Q: The target is bL9, a protein of the large ribosomal subunit, from Actinomycetota, and the sequence may cover just one domain: MSAKLILTEDIAGLGYKGEVVEVAPGYARNYLIPRNKAVKATPRAIAHVQALKQAKLAEFLRLKSDAEQIATKLVGKMVVIAARASEAGNLYGSVGAKDVVEAVRRDTGFNLEEQHVVLETPIRQVGTFPITISPHEEVQFPITVDVYPAEEQ
The starting binder is an 88-residue minibinder: MSEAEKDYLEAREAAFKLLEIVAKSYLKRARKGGSGFFSKEDIRRYVRLNKIVQAFLKKYREVIKTDNPESKEELRREYREQVEEVLG

The predicted pose of the binder on its target:
């Protein structure tokens, strides 16, 4: 005899979260269920899991569509950041992802998040720099950041 | 604004517009291909083009400052050749 369960987490050798599995009744009763690793695979529980999977997929696709709209508006755009620099073009400070987000908002009206700006090291010199924007794991595109020397007052 | 400064700003605006046009064409290619991503090759071309633009604008600003008339024409020709090499 076996017990039919839905896994609530990935379990090596048994299955992935959301899968329906058949296991020994003692394993279900004494280990999986008490430790919240699985629930009984009732028709209502199966329907609930399927609804959650569909909602998660719908959210993923909606977020992707939003990111693609951002890409359409921003791809290849030049954003300008004025920064204090030496005669040789070295910045006294640096330009980071926060500065890029602020420049994009100022120049285009779009609100990016810092984690969407792919910038591993701060910009420390004047010039033009290609910066990758990735507002979704399946959407990425370049912009150009122009760091221009500001005059001191 | 001086004539030289106006010349520089016009060259700068044209170069930035080129970068935008190229990036938009690569995005259109990515969408036609069904991926929604820029290809790694197209990203590398954009990076290379950006470096060409940066080098051109730096040199152009120097050339118009030093009043060196033949160098301006030669620099523009070199720039066009480099752009065509990347885009062709």
């Amino acid at each position: 005899m076996s017990a039919k369960l839905i896994l609530t987490e990935d379990i090596a050798g048994l299955g992935y979260k959301g899968e329906v599995v058949e296991v020994a009744p003692g394993y279900a009763r004494n280990y999986l269920i008490p430790r919240n690793k699985a629930v009984k695979a009732t028709p209502r529980a199966i329907a609930h899991v399927q609804a959650l999977k569909q909602a998660k997929l719908a959210e993923f696709l909606r977020l992707k569509s939003d990111a693609e709209q951002i890409a359409t508006k921003l791809v290849g755009k030049m954003v300008v950041i004025a920064a204090r620099a030496s005669e040789a073009g070295n910045l006294y400070g640096s330009v980071g992802a926060k500065d890029v987000v602020e420049a994009v908002r100022r120049d285009t009206g779009f609100n990016l998040e810092e984690q969407h700006v792919v910038l591993e090291t701060p910009i420390r010199q004047v010039g033009t720099f290609p910066i990758t924007i990735s507002p979704h794991e399946e959407v990425q595109f370049p912009i150009t950041v122009d760091v221009y020397p500001a005059e001191e007052q | 604004m001086s004539e030289a400064e106006k010349d520089y700003l016009e060259a700068r605006e044209a170069a930035f517009k080129l970068l935008e046009i190229v990036a938009k064409s690569y995005l259109k290619r990515a969408r036609k291909g069904g991926s929604g991503f820029f290809s790694k090759e197209d990203i590398r071309r954009y990076v290379r083009l950006n470096k060409i633009v940066q080098a051109f604008l730096k040199k152009y600003r120097e050339v118009i400052k030093t009043d060196n008339p033949e160098s301006k024409e030669e620099l523009r020709r070199e720039y066009r050749e480099q752009v065509e090499e990347v885009l062709g």
What is the target's site like?

A: It spans a helical stretch around A71, strands around T128 and P142, and neighboring loops. All structures and binding effects here are computed, not measured in a laboratory. The starting binder has no reliably predicted position on the target. Each design is compared with the parent sequence, meaning the best one so far.

Q: Does A to W at position 23, in the binder's first helix, make it a weaker predicted binder?

A: Yes, weaker. Tryptophan offers far more nonpolar surface, but neither version docks reliably, so contacts cannot explain the drop.

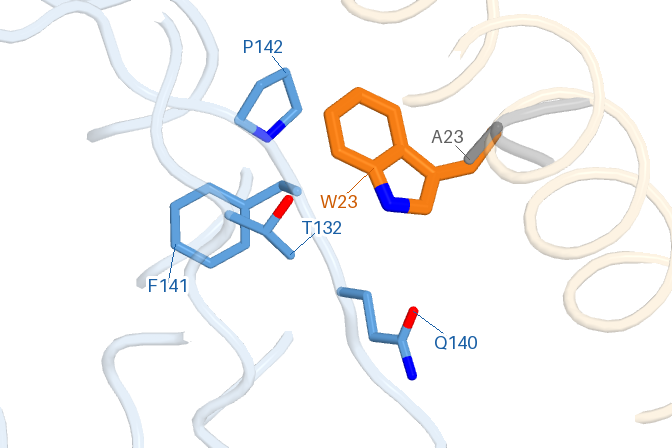
A to W at position 23 near target T132, Q140, F141 and P142, with the old binder overlaid on the new pose, the old side chain gray, the new orange and target residues blue. Each close-up shows one of several predicted models, with close polar atoms joined by dashes; the text follows the consensus of the predictions, so the two can differ.

Q: Is predicted binding better with L to Q at position 19 and E to N at 20 in helix 1, plus Y to L at 46 and N to Y at 50 in helix 2?

A: No, worse. Helix 1 gains amides and the tyrosine effectively moves one turn along helix 2, but the pose stays uncertain.

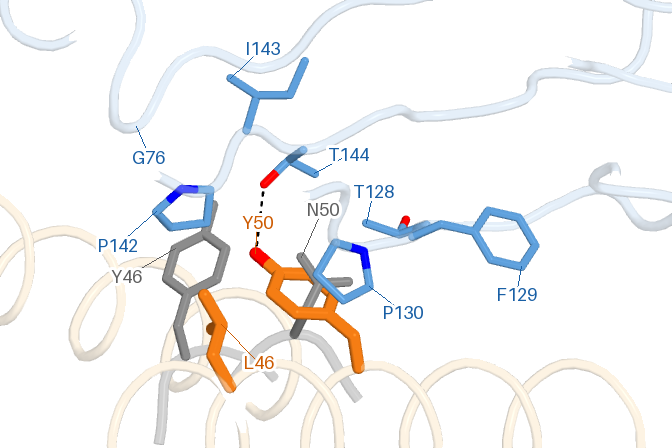
Y to L at position 46 and N to Y at 50, near target T128, F129, P130 and P142.

Q: Do L to M at position 19, A to L at 23, L to F at 27 and V to I at 47 undermine the parent sequence's predicted binding?

A: Yes, they do. These nonpolar swaps across the first two helices mostly add bulk, and no dependable interface emerges.

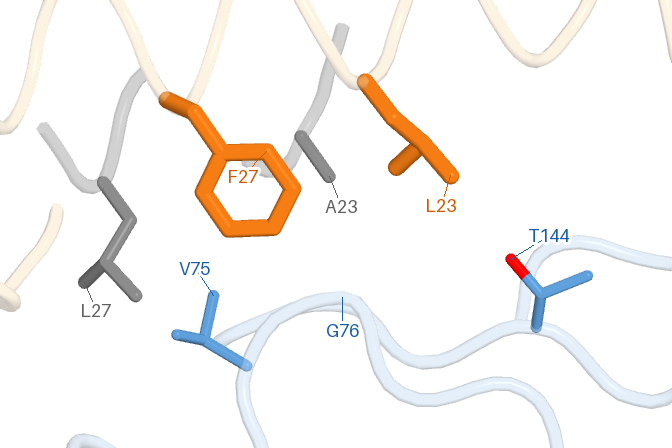
A to L at position 23 and L to F at 27, near target V75, G76 and T144, with the old binder overlaid on the new pose.

Q: What do R to E at position 12, F to Q at 16, E to S at 20 and F to M at 37 do to predicted affinity?

A: They lower it. Helix 1 has a charge reversed and another removed, and both it and the following loop lose an aromatic ring. Without a trustworthy pose, the cause is unclear.

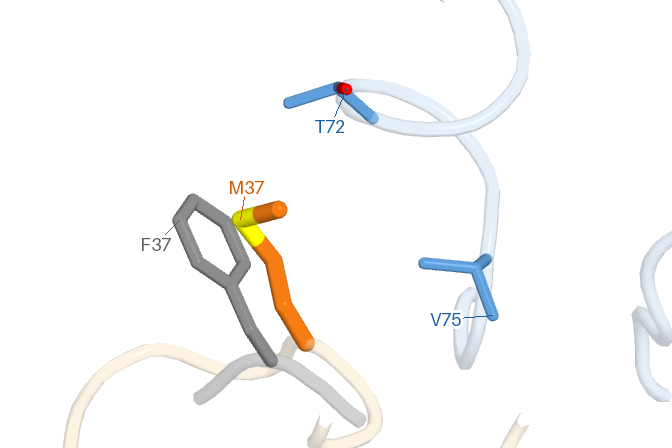
F to M at position 37 near target T72 and V75, with the old binder overlaid on the new pose.

Q: Is F to W at position 16, with K to N at 24, L to V at 27 and F to L at 37, a predicted improvement or regression?

A: A regression. One ring grows while the other side chains in helix 1 and the loop shrink, and placement remains unresolved.

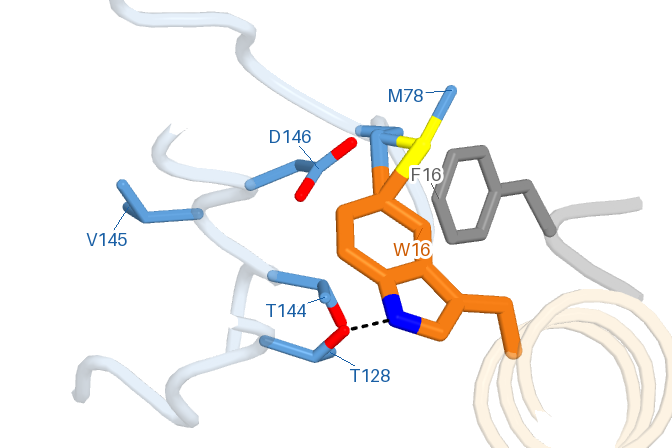
F to W at position 16 near target M78, T128, T144 and D146.

Q: Do F to D at position 16 and N to Y at 50 weaken predicted binding?

A: Yes. Helix 1 trades a ring for an acid and helix 2 gains a ring, with no convincing pose to interpret. The parent sequence is still the starting one.

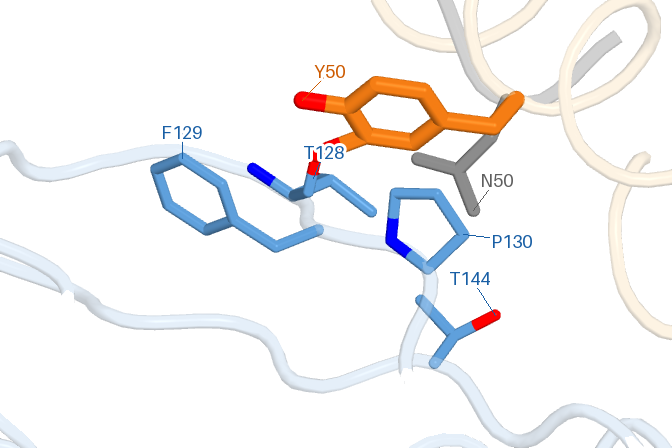
N to Y at position 50 near target T128, F129, P130 and T144.

Q: Is the binder predicted to bind better with R to K at position 12 and N to V at 50?

A: Yes, better, and this becomes the parent sequence. A well-defined pose appears, with binder K12 forming a salt bridge to target D146 and binder V50 nestling against target T128, F129 and P130. A compact nonpolar group plausibly suits that patch better than an amide. Arginine is also positive, so charge alone does not explain the gain, and neither change can take sole credit.

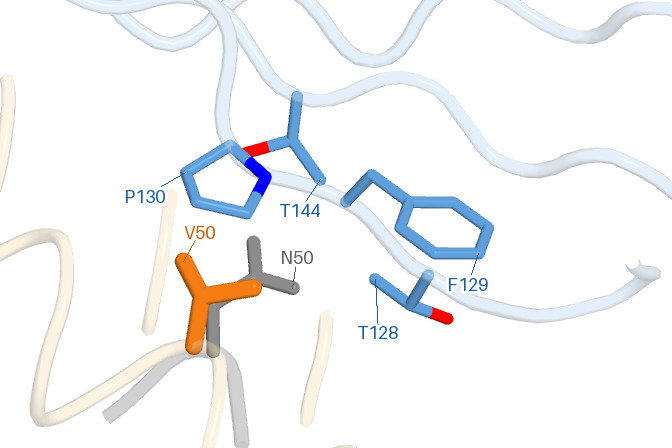
N to V at position 50 near target T128, F129, P130 and T144.

Q: Does K to F at position 12 undermine what the parent sequence does in the predictions?

A: Yes, severely. Phenylalanine cannot replace the lysine's salt bridge to target D146, and the whole pose becomes unreliable. As this is the only change, it suggests that the charge pair helps anchor helix 1.

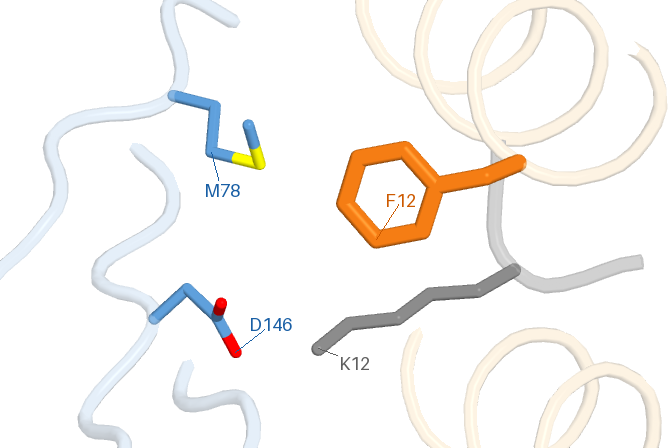
K to F at position 12 near target M78 and D146.

Q: What do F to V at position 16, K to H at 24, F to A at 37 and V to A at 50 do to computed affinity?

A: They lower it. Binder F16 covers target M78, T128 and D146, whereas valine reaches only M78. Alanine at 37 keeps target V139 but loses E68 and A71. Alanine at 50 keeps only target P130, which binder V47 no longer contacts. Histidine at 24 meets target V75 more fully than lysine does, but apparently cannot offset the lost packing.

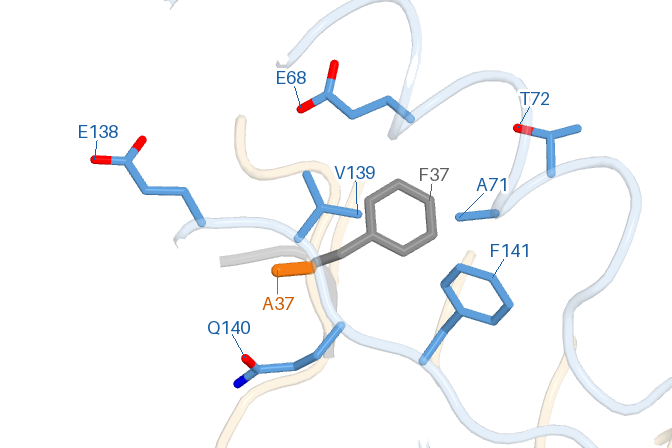
F to A at position 37 near target E68, A71, V139 and Q140.

Q: Is F to L at position 16, with R to Y at 31, I to V at 43 and V to G at 47, a predicted improvement or regression?

A: A regression. Leucine retains only target M78, tyrosine loses the arginine's hydrogen bond to target T72, and glycine, which tends to destabilize helices, just grazes target P130. Valine at 43 still meets target Q140. Binder Q54 gains a hydrogen bond to the target's T128 backbone, while binder A23 leaves target V75. Thinner packing is a likely cause.

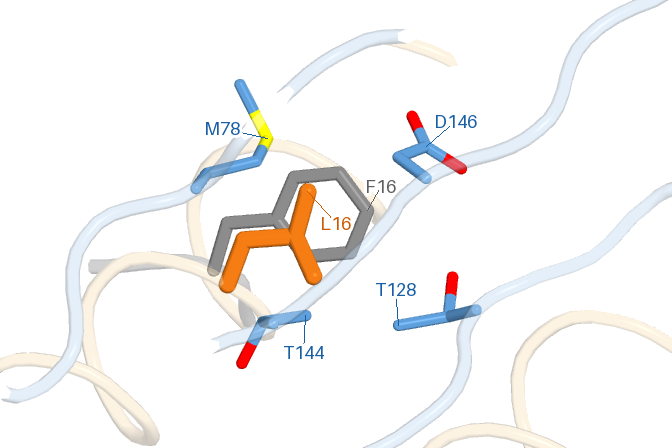
F to L at position 16 near target M78, T128, T144 and D146.

Q: Do F to Q at position 16, L to Y at 19, Y to W at 46 and V to I at 50 make a weaker predicted binder?

A: Yes, much weaker, and the pose is no longer dependable. In the parent sequence, binder Y46 lies against target P130 and P142 and hydrogen-bonds to T144, while binder L19 skims target M78 and T144. Larger side chains at 19, 46 and 50 may crowd the strands, and losing the ring at 16 may also matter.

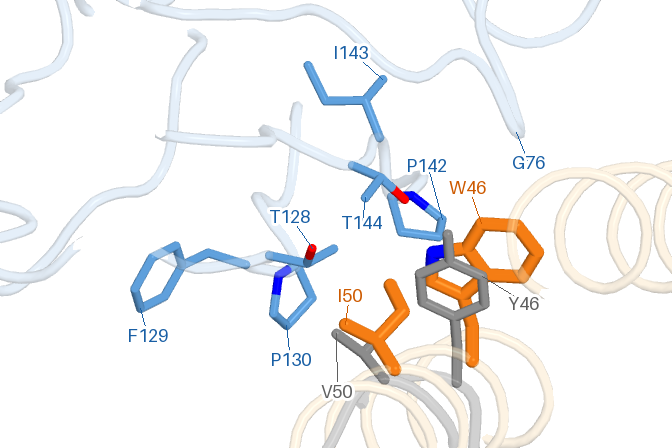
Y to W at position 46 and V to I at 50, near target T128, P130, P142 and T144.

Q: Is modelled binding better with V to A at position 50 and I to V at 64?

A: No, worse. Alanine keeps target P130 but gives up T128 and F129. Position 64, further along helix 2, has no lasting target contact either way. The smaller residue at 50 is the likelier cause, though an effect on the binder's fold is possible.

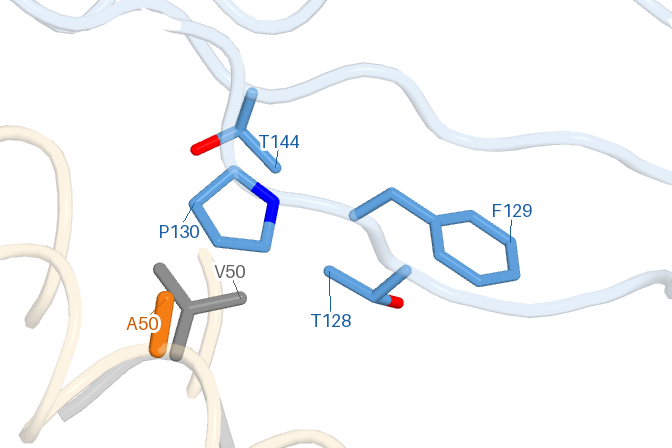
V to A at position 50 near target T128, F129, P130 and T144.

Q: Do K to S at position 12, L to T at 19, L to V at 27 and Q to F at 54 undermine predicted binding?

A: Yes, greatly, leaving no reliable pose. Serine cannot form the salt bridge to target D146, which fits the earlier result at 12. Other changes may contribute, since in the parent sequence binder L27 rests on target V75 and binder Q54 brushes target G127, T128 and F129.

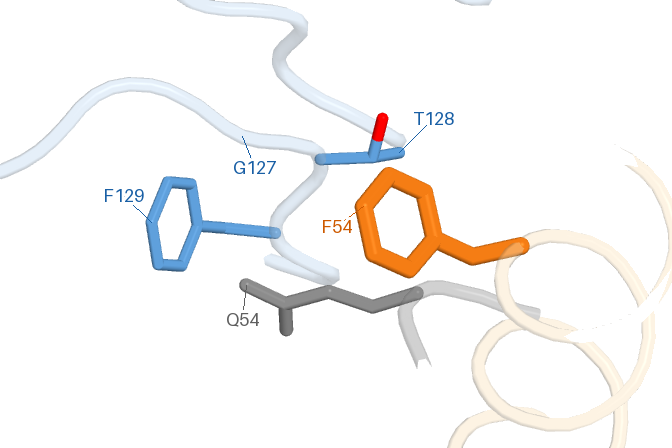
Q to F at position 54 near target G127, T128 and F129.

Q: What does R to T at position 31 do to predicted affinity?

A: Nothing meaningful; it holds steady. The arginine, late in helix 1, hydrogen-bonds to target T72, while the shorter threonine makes no persistent contact. That bond seems dispensable, perhaps because water can replace it. The parent sequence keeps R31.

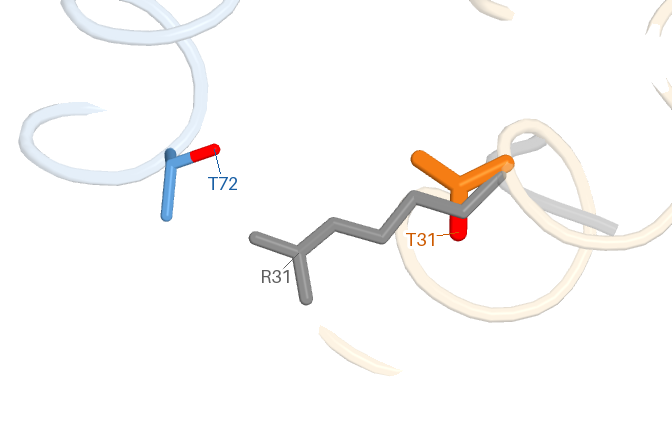
R to T at position 31 near target T72.

Q: Is I to M at position 43 a predicted improvement or regression?

A: A large improvement, and it is carried forward. This helix 2 residue shifts its contact from target Q140 to P142. Binder E20 gains contact with target G76 and a salt bridge to K77, and binder L27 reaches target A71. Meanwhile binder F37 leaves target E68 and A71, and binder F38 leaves target F141. Flexible, unbranched methionine may fit against the proline ring and let the interface settle differently.

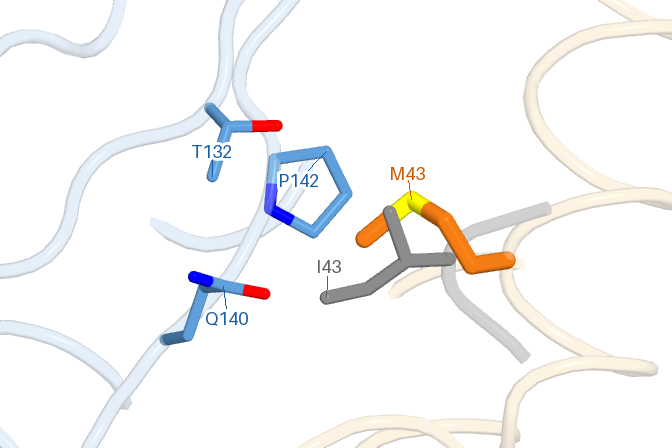
I to M at position 43 near target T132, Q140 and P142.

Q: Do F to K at position 37 and V to A at 50 weaken predicted binding?

A: Yes. Binder F37 now lies along target E137, E138 and Q140. Lysine keeps the latter two and hydrogen-bonds to the E137 backbone, while binder G36 gains a backbone bond with target E138. However, alanine again loses target T128 and F129, and binder M43 loses target P142. That missing packing probably outweighs the new bonds.

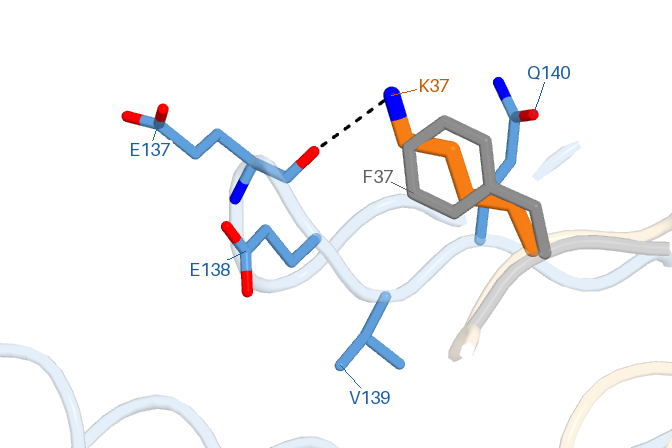
F to K at position 37 near target E137, E138, V139 and Q140.

Q: Is predicted binding better with E to P at position 3, F to Y at 16, Q to D at 54 and E to R at 81?

A: Yes, better, and all four changes enter the parent sequence. Tyrosine preserves the ring's contacts with target M78, T128 and D146 and adds hydrogen bonds to T128 and D146. Aspartate stays against target T128 and now hydrogen-bonds to its backbone, while binder K58 bonds to the target's V126 backbone. Positions 3 and 81, in helices 1 and 3, make no steady contact. Adding bonds while keeping the packing is a plausible explanation, though no change is isolated.

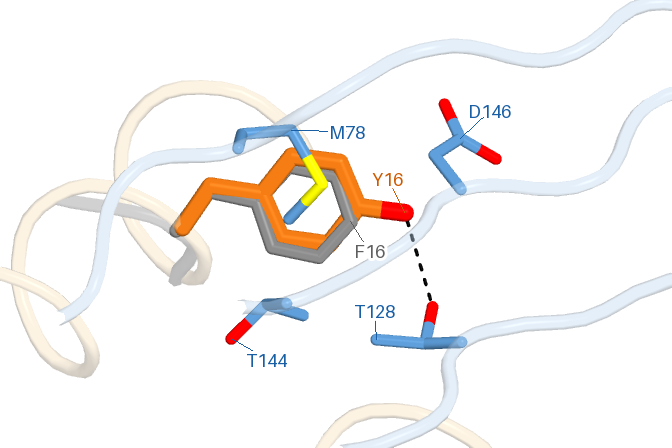
F to Y at position 16 near target M78, T128, T144 and D146.

Q: Do G to F at position 36 and F to K at 37 undermine the parent sequence's predicted binding?

A: No, this design keeps pace, and the parent sequence stays. Binder F36 retains glycine's backbone bond with target Q140 and adds contact with E68, A71 and V139. Lysine at 37 touches target V139 instead of E137, keeping E138 and Q140. Binder F38 gains a backbone bond with target Q140 and contact with F141, but binder R31 loses its bonds to target E68 and T72. Gains and losses appear to cancel.

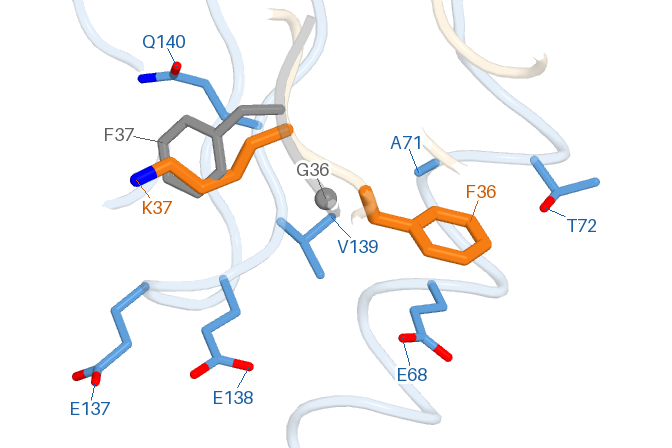
G to F at position 36 and F to K at 37, near target E68, A71, E138, V139 and Q140.

Q: Which design is best overall?

A: The one with P3, K12, Y16, M43, V50, D54 and R81, which has a confidently modelled interface and is predicted to bind far better than the start: MSPAEKDYLEAKEAAYKLLEIVAKSYLKRARKGGSGFFSKEDMRRYVRLVKIVDAFLKKYREVIKTDNPESKEELRREYRRQVEEVLG

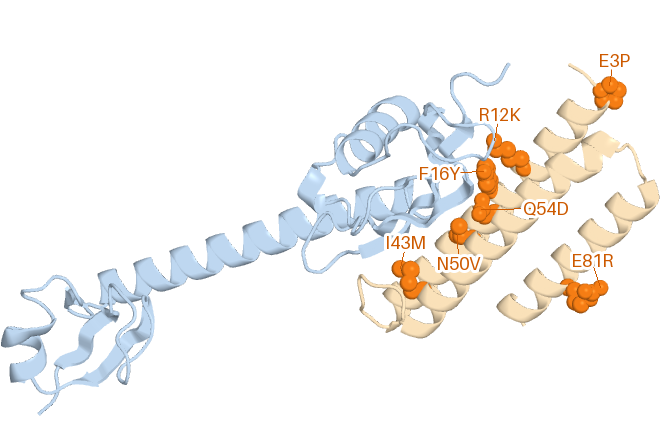
The final complex, with the target pale blue, the binder pale orange and side chains that differ from the start as orange spheres.

Q: What does this target want from a binder?

A: In helix 1, the predictions favor lysine at 12 for target D146 and tyrosine at 16 to cover target M78 while hydrogen-bonding to T128 and D146. Nonpolar A23 and L27 sit against target V75, and the binder's loop pairs its backbone with target Q140.

In helix 2, they favor methionine at 43, tyrosine at 46 and valines at 47 and 50 over target P142, P130 and their neighbors, with binder D54 and K58 bonding to the target's backbone. Position 31 tolerates threonine, and the loop accepts an alternative arrangement at 36 and 37.

The predictions discourage losing the lysine at 12, removing the ring at 16, shrinking 47 or 50, and enlarging 46 and 50 together. Only positions 12, 31 and 43 have single changes with a defined pose to compare, so the other preferences are inferred from combined changes and modelled contacts.